The target is FlbT, a repressor of flagellar biosynthesis from Hyphomicrobiales. The site is a largely helical surface with adjoining loops, and the binder is a 92-residue minibinder. All structures and binding changes here are a computational model's predictions, not measurements.

Target sequence: MRLSLRAGERVYVNGAVLRVDRKVSLELLNDATFLLETHVLQAEAATTPLRQLYFAVQTILMEPANADDARTLCRSLQAGILATVTDPDIAEGVVGAGQLVETGRLIEALKLIRGLYPAEAALMAPAPQAGAVIPELTISSVESPVHPA

Starting binder: NERAKRLRVLIKFLLLPLKGLVELIKFKAKSKKLKRKADYYEKKYEKIKKKFEKVDEDDEEKLKEIIKELKEALKEAFAALKEAVKEKAEAQ

Predicted complex (target, then binder):
């Protein structure tokens, strides 16, 4: 598997956070757990509840010195989502992500949360879903549309 | 009243990310200025939440007013989060 990284981009590989100072191409010669810069959520893009949860889980992985505080943040965000959201797929997914975090399976938790983004977007769409959080209602605060999955 | 029900659900969904922004700002903030901003938005969140809890279920005018307050609070809190992220990056 080949990875292409631009100057200044980061990758998490097997417990190490690497940053390249130049454009590089890497080949993984065996299986490894990794998180690409394209899947790294910037804090200013944490504009929805699930993206906020994603950011907290990502911080546990990428900032070991802050991991305990990030776990506390993760539990607080999870509790808020579960107390508010009625969508069963989102609720089940958030519970599952929390279980993965508690057992140290952080990359799997991140993938699971990303998989819930379409369901969250459906709740936030302006069209026919009553009660959805509508991006237009938060548009005055959105200058950085979320691009990372 | 179906319109009031929609407004109430929307308020719940706006309160959730506002709370999350407060917690994110607290997590990122290194300066006293940004920590004071987090405290300010936390108090604002609690005030709006209490206002929502006391509003008559079918008072559409008050519900719309709460939504307006929430939109403004979200805009301001998000700007504060952007500031906190920039401040951390400069400290590195």

The binder meets the site with helices 1 and 3. Each mutant is built on and compared with the baseline, the best design up to that point.

With Arg6→Leu and Lys71→Ile together, the modelled interface deteriorates sharply. Neither original residue, in helix 1 and helix 3 respectively, touches the target consistently, yet the mutant has no reliable docking position. The contacts do not explain this, and the pair is dropped.

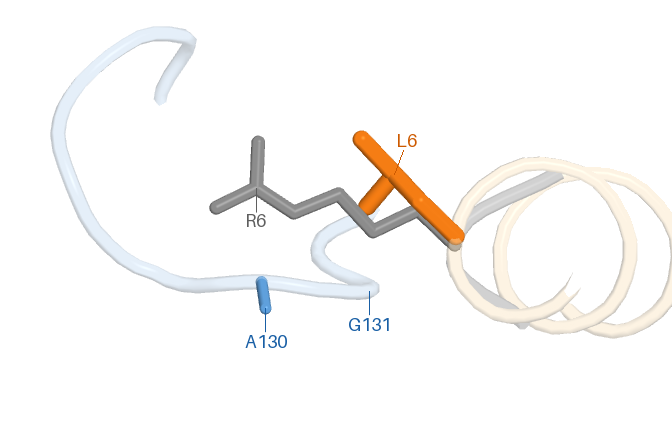
Arg6→Leu overlaid on the baseline pose near target Ala130 and Gly131, with the old side chain gray, the new one orange and target residues blue. In every panel, a dashed line is a polar contact in that particular model; only those that persist from model to model count as bonds in the text.

Phe27→Asp is predicted to destabilize the complex severely. In helix 1, the ring lies against target Thr59, Asn66, Asp69, Ala70 and Leu73, whereas the mutant cannot be placed with confidence. Aspartate probably fails to cover this patch and brings a negative charge close to Asp69. Phe27 stays.

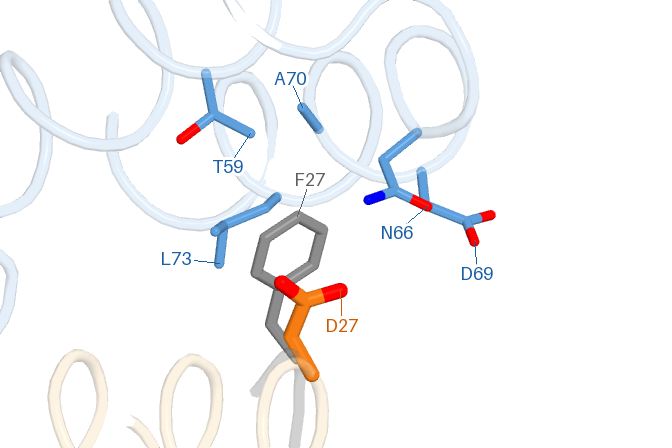
Phe27→Asp overlaid on the baseline pose, with target Thr59, Asn66, Asp69, Ala70 and Leu73.

Combining Glu23→Lys with Leu81→Phe gives much higher predicted affinity. In helix 1, Lys23 keeps the glutamate's hydrogen bond to target Ser76 and also rests against Ser76 and Leu77. In helix 3, Phe81 retains the contact with target Ala43 and reaches Phe55. Both plausibly bury more nonpolar surface, but the pose also shifts, and neither can be credited alone. This mutant becomes the baseline.

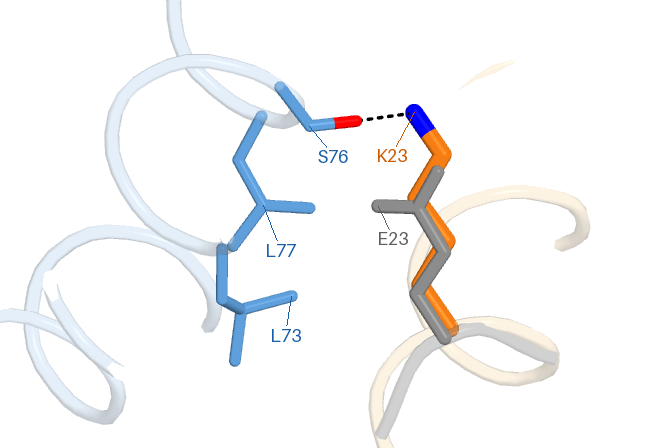
Glu23→Lys with target Leu73, Ser76 and Leu77.

Pro17→Ala improves the modelled interface. Like proline, alanine sits against target Pro49 and hydrogen-bonds through its backbone to Gln52, while binder Leu24 regains contact with target Leu73. Removing a proline may let helix 1 settle more regularly. The replacement is carried forward.

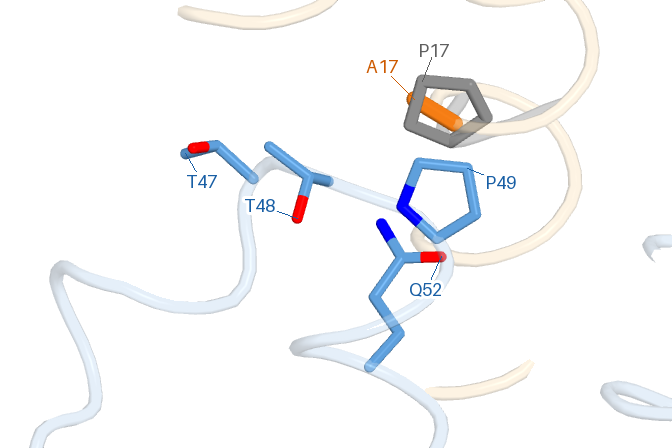
Pro17→Ala with target Thr47, Thr48, Pro49 and Gln52.

Lys23→Arg leaves predicted binding about the same. Arginine still touches target Ser76 but gives up lysine's hydrogen bonds to it and the contact with Leu77, suggesting that these are not essential. Lys23 is retained.

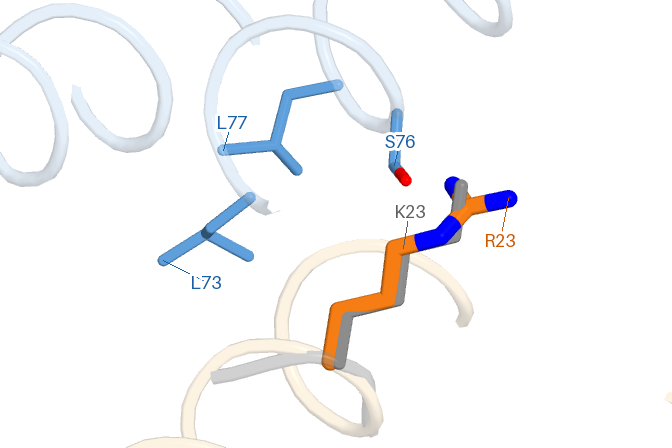
Lys23→Arg with target Leu73, Ser76 and Leu77.

Leu16→Arg scores about level with the baseline. Arginine keeps this helix 1 position's contacts with target Pro49, Gly80 and Thr84 but loses Ile81. Binder Phe13 also loses target Val85, and Lys23 its bond to the Ser76 backbone. Arginine's long aliphatic stem may stand in for leucine, but it is not adopted.

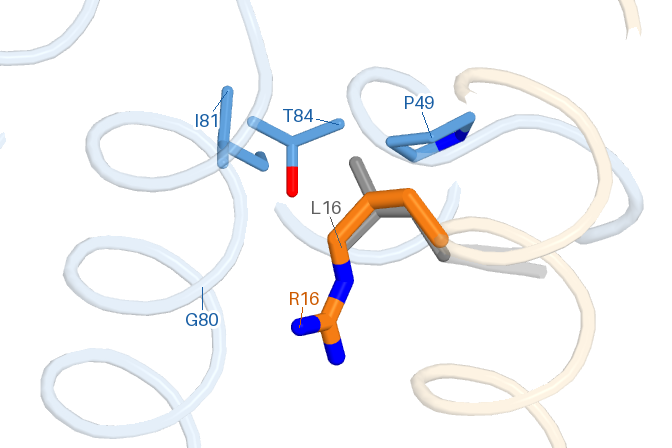
Leu16→Arg with target Pro49, Gly80, Ile81 and Thr84.

For Phe13→Tyr with Leu24→Phe, predicted affinity hardly moves. Tyr13 stays against target Pro49, Glu120, Leu123 and Met124, losing Val85 but hydrogen-bonding to Glu120. Phe24 adds target Ala56 and Leu77 to leucine's Gln52, Phe55 and Leu73. Both helix 1 positions appear to have room for these rings, but extra contacts bring no net gain and the baseline stands.

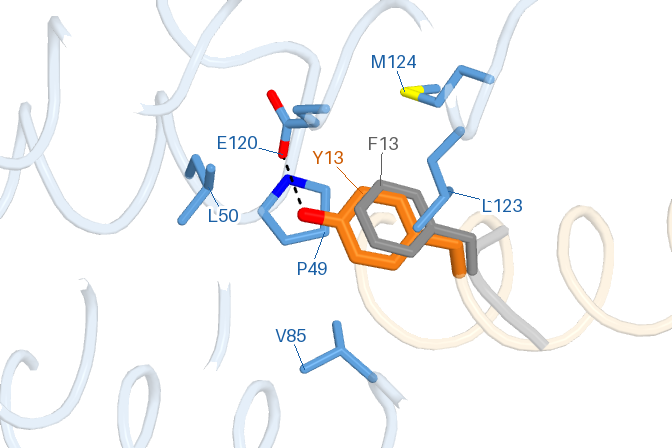
Phe13→Tyr with target Pro49, Val85, Glu120, Leu123 and Met124.

Lys12→Gln makes no appreciable difference to the modelled interface. Either side chain only grazes target Thr84 from helix 1, so the charge here probably matters little. Lys12 remains.

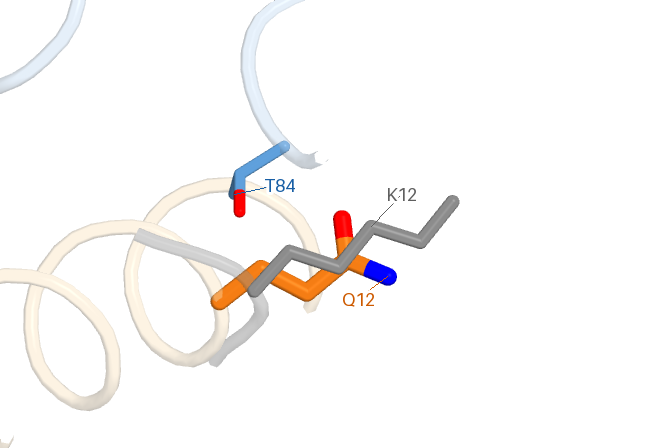
Lys12→Gln with target Thr84.

Phe13→Ala paired with Leu21→His is far inferior by the score, and the model finds no dependable arrangement for the complex. Phe13 spans target Pro49, Val85, Glu120, Leu123 and Met124, while Leu21 only brushes Ala46 and Gln52. Removing the ring from that mostly nonpolar patch is the likelier cause, though histidine may contribute. Both are discarded.

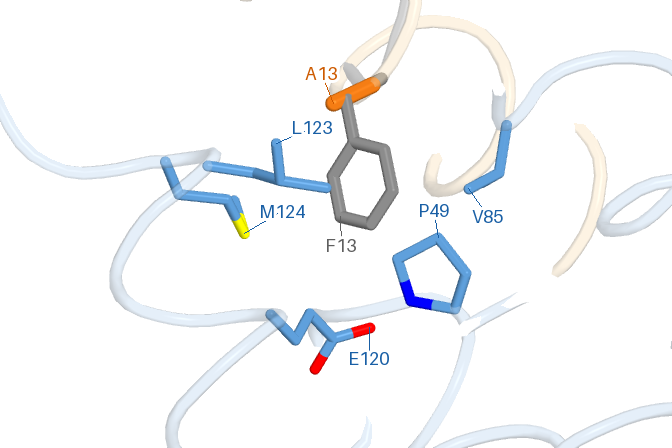
Phe13→Ala overlaid on the baseline pose, with target Pro49, Val85, Glu120, Leu123 and Met124.

When Leu16→Asp accompanies Phe27→Met, predicted binding is greatly reduced. No trustworthy pose remains in place of Leu16's contacts around target Pro49 and Ile81 and Phe27's around Ala70 and Leu73. Unlike the tolerated arginine, aspartate has no long stem to lay on the target, and methionine lacks a flat ring. Either could be responsible, and neither is kept.

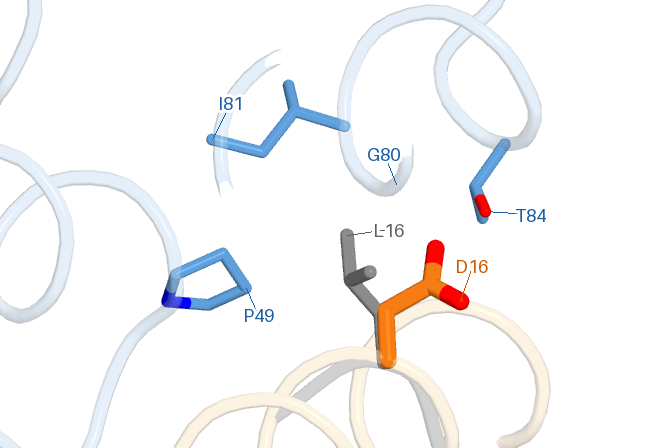
Leu16→Asp overlaid on the baseline pose, with target Pro49, Gly80, Ile81 and Thr84.

Ala17→Met with Gly20→Val lowers predicted affinity substantially. Met17 still touches target Pro49, but its backbone bond to Gln52 is gone. Val20 presses on target Gln52 and Leu77, which glycine only skims, and binder Lys23 loses its bond to the Ser76 backbone. Methionine's bulk or valine's branching near the backbone may unseat helix 1. The baseline is unchanged.

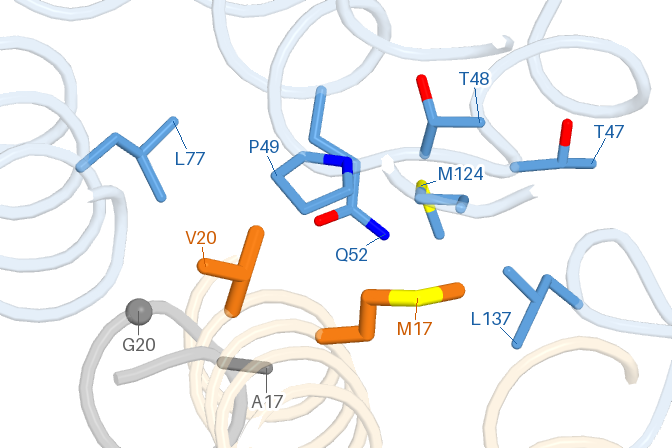
Ala17→Met and Gly20→Val with target Thr47, Thr48, Pro49, Gln52 and Leu77.

After Arg6→Glu, predicted binding is essentially unchanged. Arginine's glancing contact with target Ala127 disappears, as does binder Leu24's contact with target Leu73. Since charge reversal is tolerated, losing this positive charge is unlikely by itself to explain the earlier Leu6/Ile71 result. Arg6 stays.

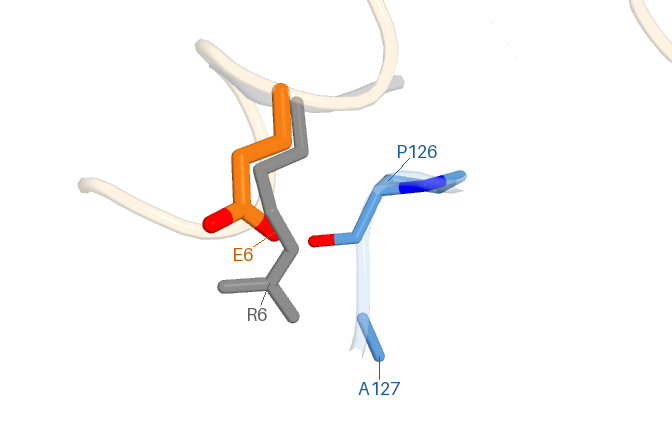
Arg6→Glu with target Pro126 and Ala127.

Gly20→Asn is predicted neither to stabilize nor to destabilize the complex. Asparagine lies against target Gln52 and Leu77 and hydrogen-bonds to Gln52. Possibly offsetting this, binder Lys23 loses its bond to the Ser76 backbone and Leu24 its contact with Leu73. Position 20 can evidently hold a side chain, but glycine is retained.

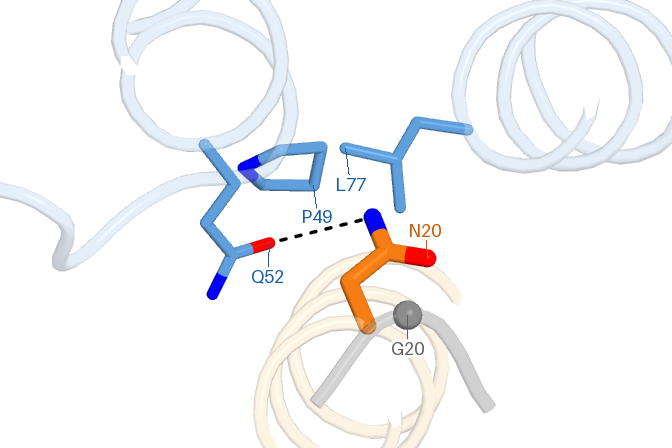
Gly20→Asn with target Pro49, Gln52 and Leu77.

Under Leu21→Ile and Leu24→Ala, the modelled interface deteriorates. Ile21 is as marginal to target Ala46 and Gln52 as leucine is. Ala24, however, loses target Gln52 and Phe55 and scarcely reaches Leu73. That missing nonpolar bulk is the more probable cause, although it is not tested alone. The pair is dropped.

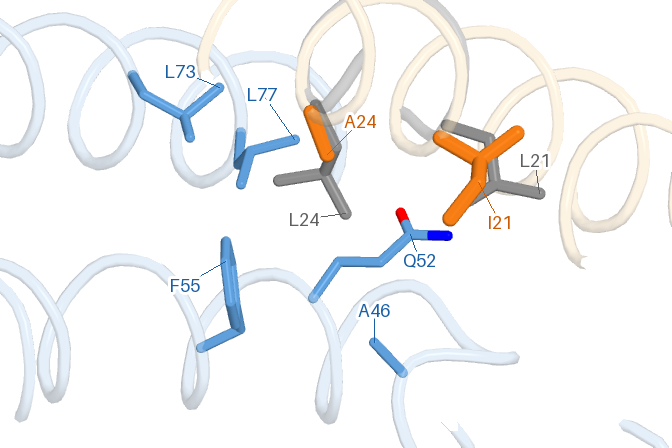
Leu24→Ala and Leu21→Ile with target Ala46, Gln52, Phe55, Leu73 and Leu77.

Phe78→Ala together with Lys88→Phe, both in helix 3, is predicted to stabilize the complex. Position 78 gives up its packing against target Ala43, Glu44 and Thr47, leaving only a faint touch on Thr47. Phe88 brushes target Glu63 and Asn66, where lysine by now brushes only Asn66. Binder Phe81 gains target Ala46, while Lys23 loses its bond to the Ser76 backbone and Leu24 loses Leu73. Helix 3 may seat differently without the ring at 78, but the contacts do not clearly explain the gain. Both replacements enter the baseline.

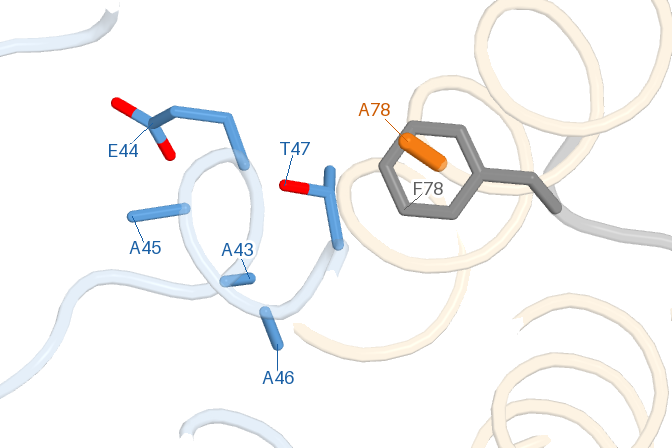
Phe78→Ala with target Ala43, Glu44, Ala46 and Thr47.

Arg3→Tyr with Gly20→Tyr leaves predicted affinity about where it is. Tyr3 comes just within reach of target Ala127, which arginine does not. Tyr20 lies across target Leu73, Ser76 and Leu77 and hydrogen-bonds to Ser76. Binder Lys23 and Leu24 gain Leu73, but Phe27 loses it, Leu16 loses Thr84, and Lys23 loses its Ser76 bond. The large ring seems to redistribute contacts rather than strengthen the modelled interface, and the mutant is not adopted.

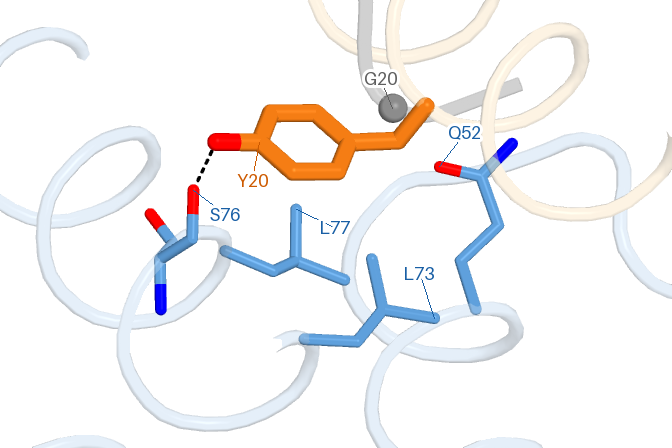
Gly20→Tyr with target Gln52, Leu73, Ser76 and Leu77.

The best design carries Pro17→Ala, Glu23→Lys, Phe78→Ala, Leu81→Phe and Lys88→Phe. Its interface is confidently modelled, and its predicted binding is much improved over the start.

Final binder: NERAKRLRVLIKFLLLALKGLVKLIKFKAKSKKLKRKADYYEKKYEKIKKKFEKVDEDDEEKLKEIIKELKEALKEAAAAFKEAVKEFAEAQ

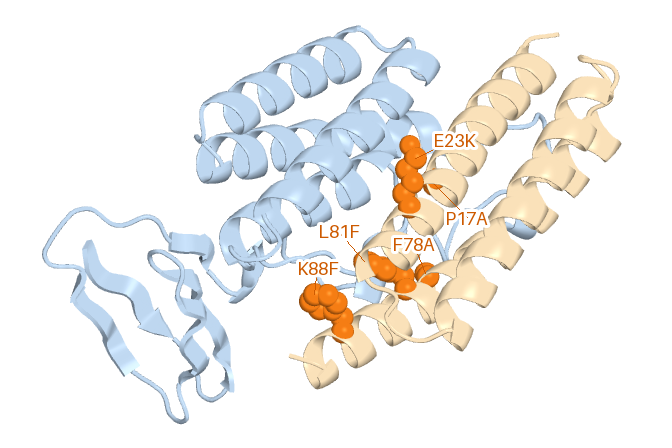
The final complex, with the target pale blue, the binder pale orange and side chains that differ from the start as orange spheres.

Against FlbT, the predictions favor a binder whose helix 1 presents a largely nonpolar face. Position 27 suits phenylalanine, lying on target Thr59, Asp69, Ala70 and Leu73, and position 13 suits an aromatic ring between target Pro49 and Met124. Position 16 takes leucine or a long-stemmed arginine, and position 24 leucine or phenylalanine, although the evidence at 13 and 24 comes from paired replacements. Alanine is preferred to proline at 17, beside target Pro49 and Gln52. In the final model, binder Lys23 hydrogen-bonds to target Ser76 and Lys28 forms a salt bridge with Glu63. On helix 3, the favored combination puts Phe81 against target Ala43, Ala46 and Phe55, alongside Ala78 and Phe88.

The clearest thing to avoid is aspartate at 27. The predictions also disfavor the pairs Ala13/His21, Asp16/Met27, Met17/Val20, Ile21/Ala24 and Leu6/Ile71. Added contacts at position 20, and changes of charge at the peripheral positions 6 and 12, bring no predicted benefit.